Q: What surface does the binder cover on this target, a mobilization protein from Gammaproteobacteria?

Target sequence: MLISSFHERQTRNNEKIKQLLNFLKEETYSDFKTLMLLFGFRDHKSLYSLLAKTERMGLIQKHVLESRTMKISLWGITSDGWRWC

Starting minibinder: SAFLEIVEEFLKAIEDLDELLEIIEEIMDFLERAFEEGAISEETYRRQLRAFRKLARKAIRVKREEQ

In silico complex, binder last:
């Protein structure tokens, strides 16, 4: 793996994290389907990876709304997320 | 607002009126917690709460008419 290739990939990942956080600052919370449309990812694994990484960094938090028949996951920005971007 | 569209679809899928009322309360508590924890500004909280109350009243009205 070339140093410049690793740096370029890391930079692109950081830009997507910023995009995610800025969206959540305005929209309060969002679900997986909406975020797929926002980023235009071709497959769900790309968005799952972004969300998991961002949550591991403590910048977003997953919340669940649940009825007797269904549940939805919503991601919201944290205080650390506000400071990071 | 993406949030309001998401919760509106969620509320529409709830068949039971009592459950609908419970979920509406949970969403209002959710918004309040988001504001208290600093995840949203007061301006965003007030705007989202006002809009959510409108769609909640509509969802309740529709469900009552189906009963």
């Amino acid at each position: 793996m070339l140093i410049s290739s690793f740096h370029e990939r890391q930079t692109r990942n950081n830009e997507k994290i910023k995009q995610l956080l800025n969206f959540l600052k305005e929209e309060t919370y969002s679900d997986f389907k909406t975020l797929m449309l926002l980023f235009g990812f071709r497959d769900h694994k790309s968005l799952y990876s972004l969300l998991a990484k961002t949550e591991r960094m403590g910048l977003i938090q997953k919340h669940v709304l649940e009825s007797r028949t269904m549940k939805i996951s919503l991601w919201g920005i944290t205080s650390d997320g506000w400071r990071w971007c | 607002s993406a949030f309001l569209e998401i919760v509106e679809e969620f509320l529409k899928a709830i068949e039971d009126l009592d459950e609908l009322l419970e979920i509406i309360e949970e969403i209002m508590d959710f918004l309040e917690r988001a504001f208290e924890e600093g995840a949203i500004s007061e301006e965003t909280y007030r705007r989202q709460l006002r809009a959510f109350r409108k769609l909640a009243r509509k969802a309740i009205r529709v469900k009552r008419e189906e009963q």

A: It covers the target's stretch from Glu27 to Asp31, strands carrying His63, Leu65, Ile72 and Leu74, and the loop from Ser67 to Met70, with its edge reaching Trp82. The binder has three helices, and the first two supply most of the contacts. All structures and binding outcomes here are computed, not measured. Each candidate is compared with the reference, the best design so far.

Q: What does Thr44Arg do in the binder's third helix?

A: It leaves predicted binding about unchanged and is not kept. Threonine only grazes the target's Thr28, whereas arginine forms a salt bridge with the target's Glu26 and a hydrogen bond to its backbone. An exposed charge pair may gain little over contact with water.

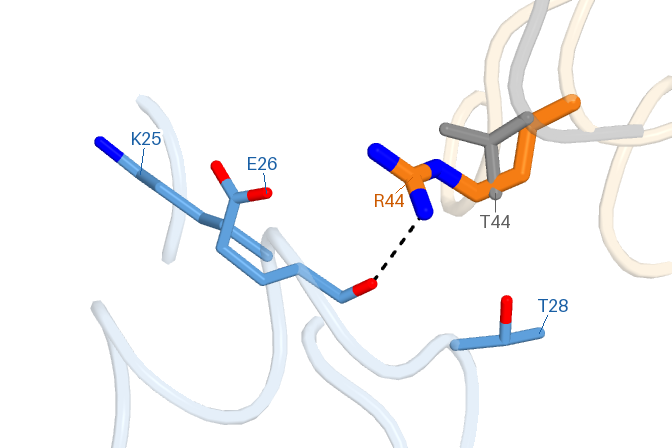
Thr44Arg near the target's Lys25, Glu26 and Thr28, with the old side chain gray, the new one orange and target residues blue. These views use one predicted model apiece and draw its polar contacts as dashes; a bond that most other predictions lack is treated as absent in the text.

Q: How do Ala2Asn, Ile14Tyr and Glu19Arg fare together?

A: They bring a large predicted loss, with no reliable placement of the binder. In the reference, Ala2's backbone bonds to the target's Glu27, Ile14 rests on its Ser67, and Glu19 bonds to the backbone of its Arg68. Arginine at 19 could be repelled by Arg68, but the three effects cannot be separated.

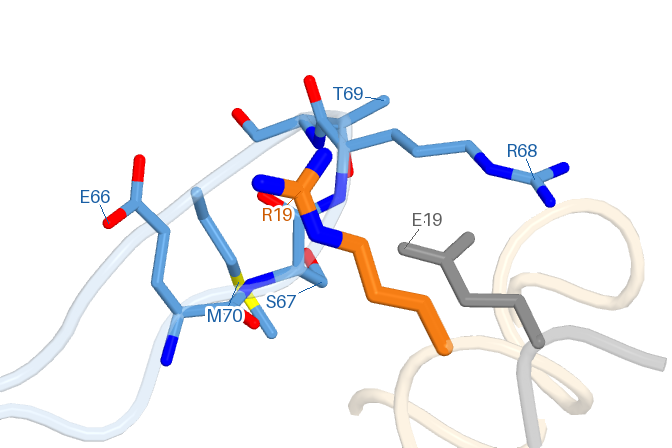
Glu19Arg laid onto the earlier pose, beside the target's Ser67 and Arg68.

Q: What about Ala13Gly, Asp16Thr and Thr44Val?

A: This candidate is predicted to strengthen binding and becomes the reference. Gly13 retains little of alanine's contact with the target's Met70, Thr16 gives up a salt bridge to its Arg68, and Val44 only brushes its Lys25, Glu26 and Thr28. Elsewhere, the binder's Arg47 pairs with the target's Glu26, and the binder's Glu26 and Ala39 meet the target's Leu65 and Ile77, respectively. A small resettling may explain the gain, though no single substitution can be credited.

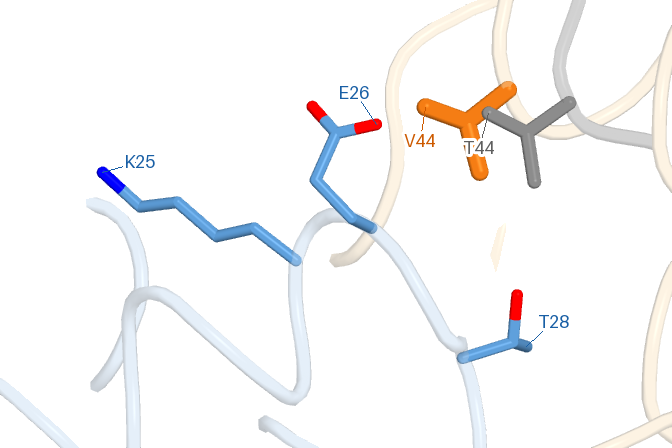
Thr44Val beside the target's Lys25, Glu26 and Thr28.

Q: And Glu19Lys with Ile40Tyr and Arg47Lys?

A: The set is computed to be strongly unfavorable, and the binder's position becomes uncertain. Lysine at 19 cannot accept glutamate's hydrogen bond from the target's Arg68 backbone. Tyrosine may be too bulky where Ile40 meets the target's Thr28, and Lys47 may not reproduce arginine's bonds to the target's Glu26.

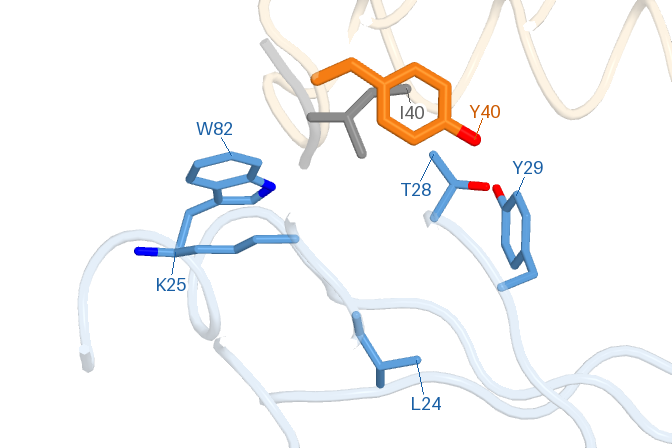
Ile40Tyr among the target's Leu24, Lys25, Thr28, Tyr29 and Trp82.

Q: What happens with Phe10Leu, in the first helix?

A: It is predicted to weaken binding greatly, leaving no dependable model of the complex. The binder's Phe10 lies against the target's Leu65, Glu66, Ser67, Met70 and Ile72. Leucine is also hydrophobic, so the site appears to need the size or flat shape of the ring.

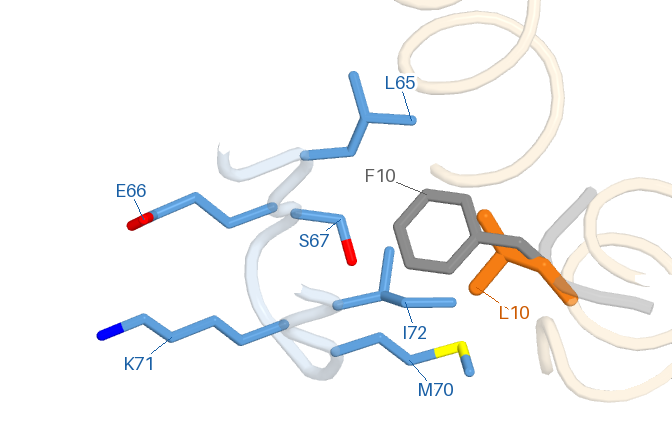
Phe10Leu beside the target's Leu65, Met70 and Ile72.

Q: How does a candidate with Ala2Gly, Glu37Arg and Val44Met compare?

A: It shows a predicted loss. Arg37 gains a hydrogen bond to the target's Gln61, but Gly2 loses the backbone bond to its Glu27, and Met44 makes only faint contact. The binder's Ser1 and Arg47 also release the target's Glu27 and Glu26, respectively. Glycine may loosen the start of the helix, though it is not tested alone.

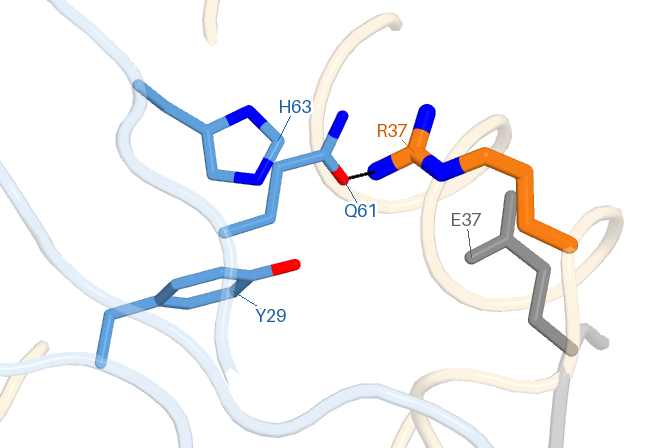
Glu37Arg near the target's Tyr29, Gln61 and His63.

Q: What does Glu19Leu do by itself?

A: The result is a large predicted loss, with no trustworthy bound arrangement. From the second helix, the binder's Glu19 lies along the target's Ser67 and Arg68 and bonds to the Arg68 backbone. Leucine cannot make that bond. This candidate isolates position 19 and suggests that its carboxylate helps anchor the target's loop.

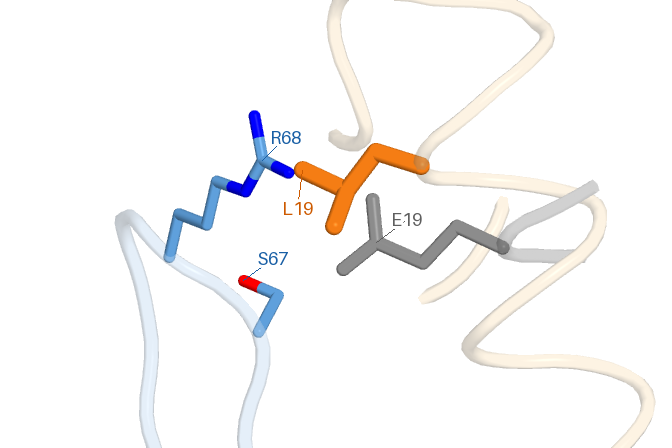
Glu19Leu beside the target's Ser67 and Arg68.

Q: And Ala2Tyr by itself?

A: It is computed to be favorable and is carried forward. Alanine offers just a backbone hydrogen bond to the target's Glu27. Tyrosine keeps that bond and lays its ring against the target's Phe23, Glu27, Thr34 and Leu38, probably burying a largely nonpolar patch that alanine cannot reach.

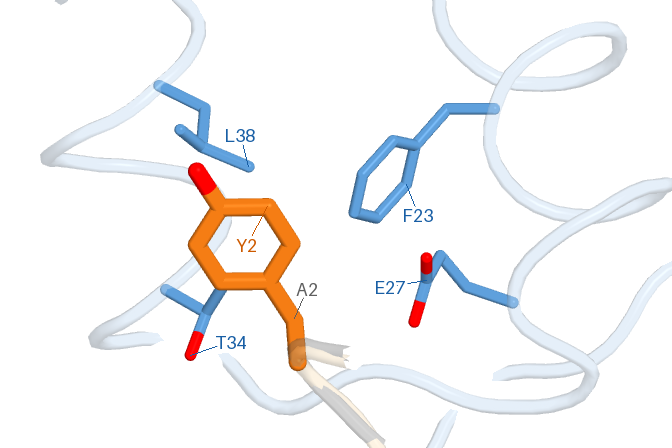
Tyr2 in place of Ala2, beside the target's Phe23, Glu27, Thr34 and Leu38.

Q: What comes of Phe3Tyr, Gly38Ile and Val44Asn?

A: The predicted effect is roughly neutral, so the reference stays. Tyr3 remains on the target's Tyr29 and adds its Leu74, but loses a backbone bond to its Glu27. Ile38 trades glycine's backbone bond to the target's Trp82 for contact with its Tyr29 and Ile77. Asn44 leaves the target's Glu26, and the binder's Tyr2 slips off the target's Phe23. Gains and losses may cancel.

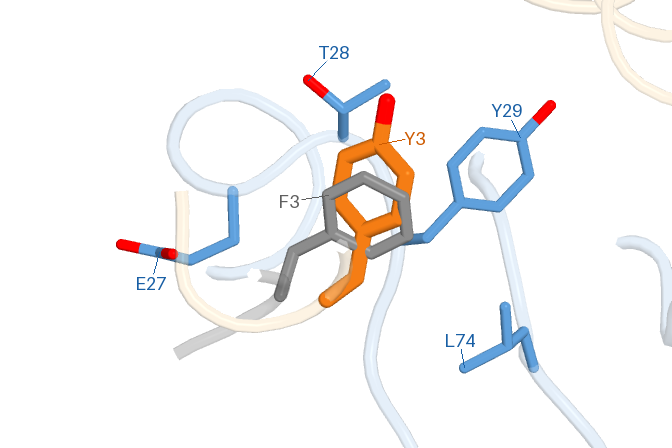
Phe3Tyr near the target's Glu27, Tyr29 and Leu74.

Q: What about Ser1Asp, Ile6Leu and Glu19Lys?

A: Together they are predicted to weaken binding sharply, and the binder cannot be placed with confidence. Asp1 puts a negative charge where serine bonds to the target's Glu27, and Leu6 reshapes the side chain facing its Ser30 and Asp31. Losing the binder's Glu19 could be enough alone, so this says little about the other two.

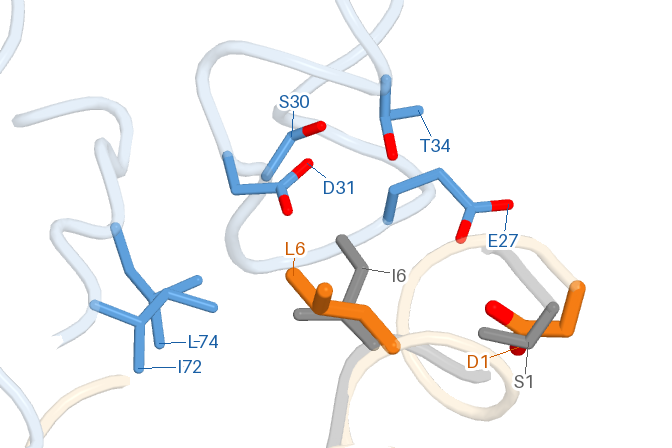
Ile6Leu and Ser1Asp laid onto the earlier pose, near the target's Glu27, Ser30 and Asp31.

Q: How does Phe30Met fare in the second helix?

A: It gives a large predicted gain and becomes the reference. Methionine keeps phenylalanine's contacts with the target's Tyr29 and His63 and adds its Leu65. The binder's Glu26 now bonds to the target's His63, while the binder's Phe10 and Ala39 reach the target's Lys71 and Thr78, respectively. Although the binder's Ala34 and Gly38 lose contacts, the slimmer, flexible side chain seems to let the helix sit more snugly.

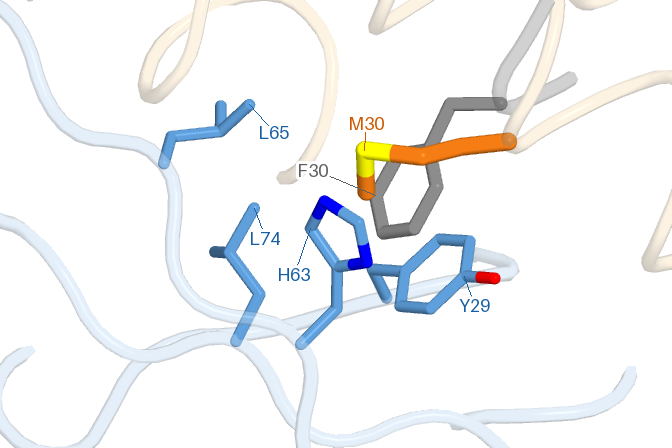
Phe30Met against the target's Tyr29, His63, Leu65 and Leu74.

Q: And Phe10Asp, Ile27Val and Ile40Asn together?

A: They are computed to be highly unfavorable. Asp10 touches only the target's Met70, abandoning the rest of phenylalanine's site. Val27 still meets the target's Leu65, and Asn40 stays on its Thr28 and adds a hydrogen bond. Replacing the ring with a small charged group is the likeliest cause, in keeping with Phe10Leu.

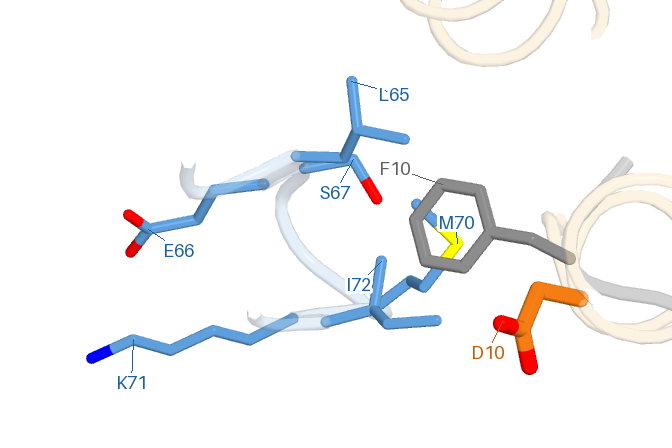
Phe10Asp near the target's Leu65, Met70, Lys71 and Ile72.

Q: What does Glu43Arg do in the third helix?

A: It makes no clear difference to predicted binding and is not adopted. Glutamate has no lasting contact with the target, while arginine forms a salt bridge with the target's Glu26. The binder's Arg47 already pairs with that residue, so another positive charge may add little.

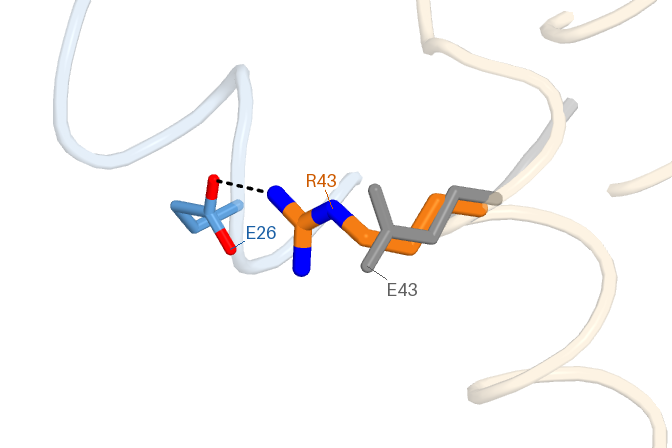
Glu43Arg beside the target's Glu26.

Q: What about Tyr2Gln?

A: This substitution is predicted to weaken binding. Glutamine keeps the backbone bond to the target's Glu27 and touches its Thr34, but loses tyrosine's packing against Phe23, Glu27 and Leu38. That supports the idea that the ring's coverage is what helps at position 2.

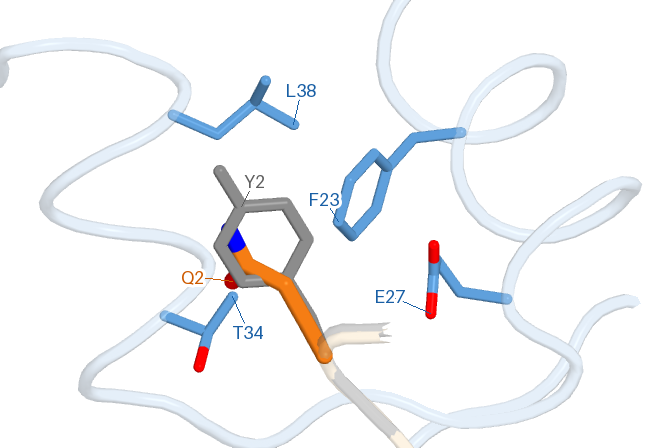
Tyr2Gln near the target's Phe23, Glu27, Thr34 and Leu38.

Q: And Glu22Arg, in the second helix?

A: It is computed to be about neutral, and the reference stands. Arginine bonds to the backbone of the target's Glu66, where glutamate makes no consistent contact. Pinning down a long, flexible side chain may cost about as much as the bond returns.

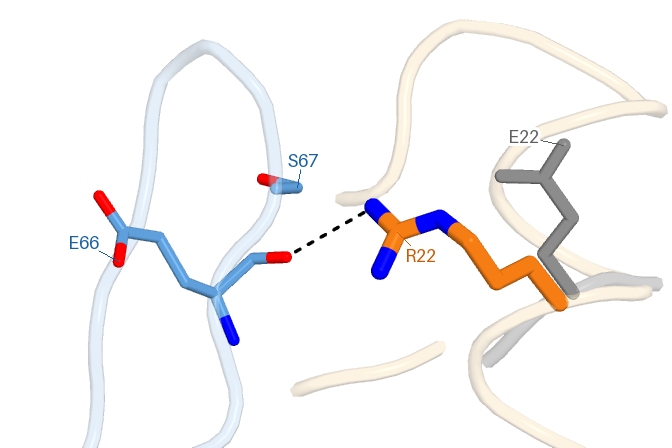
Glu22Arg near the target's Glu66 and Ser67.

Q: How do Phe3Met, Glu15Tyr and Ile40Val fare?

A: They produce a large predicted loss, and the binder shifts on the target. Met3 loses phenylalanine's hold on the target's Glu27 and Tyr29, Val40 scarcely reaches its Thr28, and Tyr15 settles on its Met70. The binder's Ser1 and Tyr2 also lose their bonds to the target's Glu27. Weaker packing at 3 or 40 could start the movement, as could the new contact at 15.

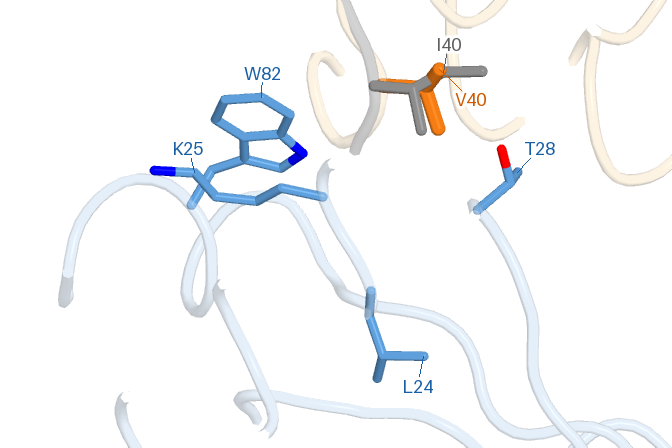
Ile40Val near the target's Leu24, Lys25, Thr28 and Trp82.

Q: What happens with Phe3Tyr, Glu37Gln and Arg47Leu?

A: Predicted binding stays about level, and none is kept. Tyr3 rests on the target's Thr28 and Tyr29, while Gln37, like glutamate, only skims its Gln61 and Ser79. Leu47 gives up the salt bridge to the target's Glu26, which suggests that this pairing is dispensable, at least in this combination.

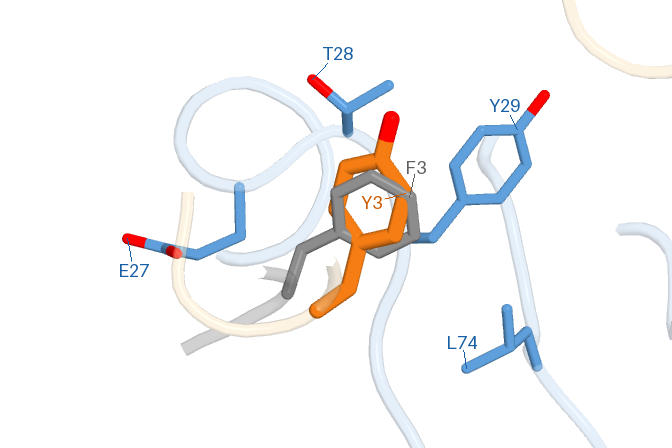
Phe3Tyr beside the target's Glu27, Thr28, Tyr29 and Leu74.

Q: What about Glu19Phe, Met30Ser and Ala39Val?

A: This combination is predicted to weaken binding severely and yields no credible docked structure. Phe19 cannot bond to the target's Arg68 backbone, and Ser30 is probably too short to span its Tyr29, His63 and Leu65. Val39 adds bulk where alanine fits against the target's Ile77 and Thr78. Their individual shares are unknown.

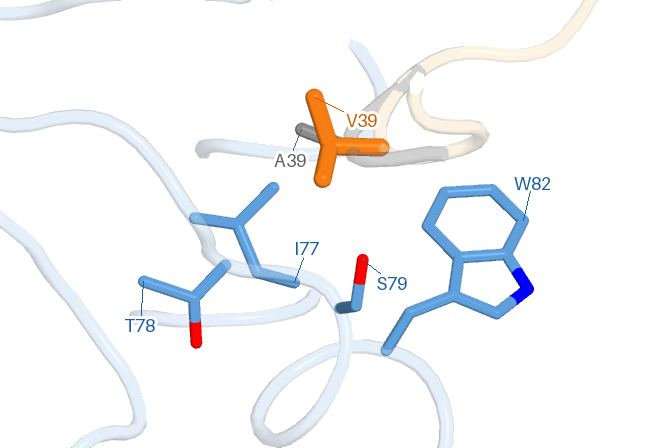
Ala39Val near the target's Ile77, Thr78, Ser79 and Trp82.

Q: And Phe3Met with Glu19Asp and Ile23His?

A: The outcome is a large predicted loss, with the binder displaced. Met3 moves from the target's Tyr29 to its Glu26, and Asp19 loses its Ser67 and Arg68. His23 bonds to the target's Asp31 and Thr34, whereas isoleucine lies near its Glu66. Aspartate keeps the charge at 19 but may lack the reach, though the other substitutions could also drive the move.

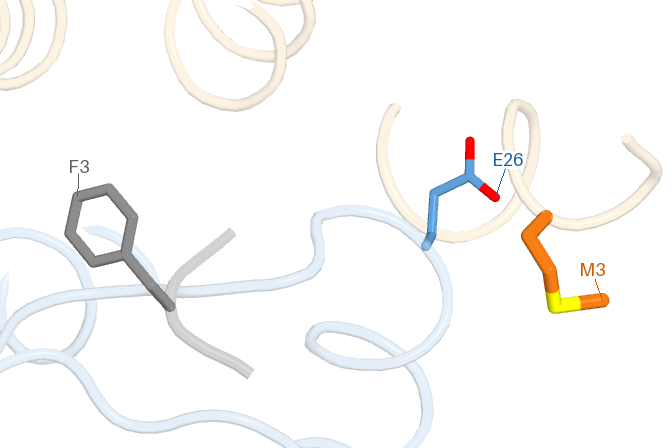
Phe3Met near the target's Glu26, with the old binder laid onto the new pose.

Q: Which design is best overall?

A: It is the one carrying Ala2Tyr, Ala13Gly, Asp16Thr, Phe30Met and Thr44Val, a large predicted gain over the start with a confidently modelled interface.

Final sequence: SYFLEIVEEFLKGIETLDELLEIIEEIMDMLERAFEEGAISEEVYRRQLRAFRKLARKAIRVKREEQ

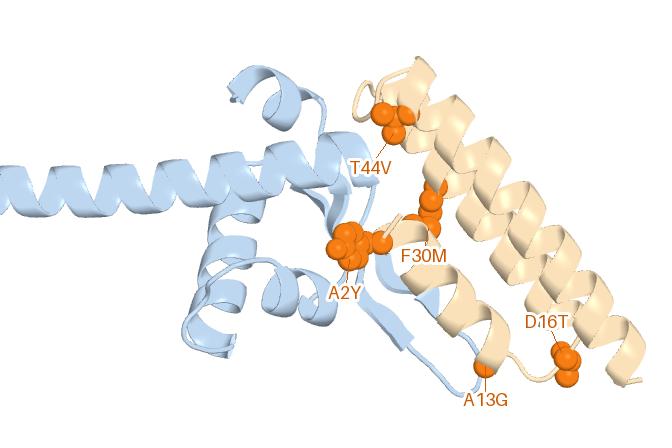
The whole final complex, with the target pale blue, the binder pale orange and side chains that differ from the start as orange spheres.

Q: What does this target want from a binder?

A: The predictions favor well-fitted hydrophobic side chains and a specific polar anchor. Binder position 10 prefers phenylalanine against the target's Leu65, Met70 and Ile72. Position 2 benefits from tyrosine over the target's Phe23, Thr34 and Leu38, and position 30 prefers flexible methionine to phenylalanine across the target's Tyr29, His63 and Leu65. Position 19 favors glutamate, bonded to the target's Arg68 backbone. Every candidate replacing it shows a large predicted loss, although only leucine is tested alone.

Less firmly, the predictions favor an aromatic ring at binder position 3, against the target's Tyr29, and isoleucine at 40, against its Thr28. That evidence comes only from combined substitutions.

They argue against shrinking or charging position 10, removing the ring at 2 and giving up Glu19. Extra arginines at binder positions 22, 43 or 44 form new polar contacts but bring no clear predicted gain.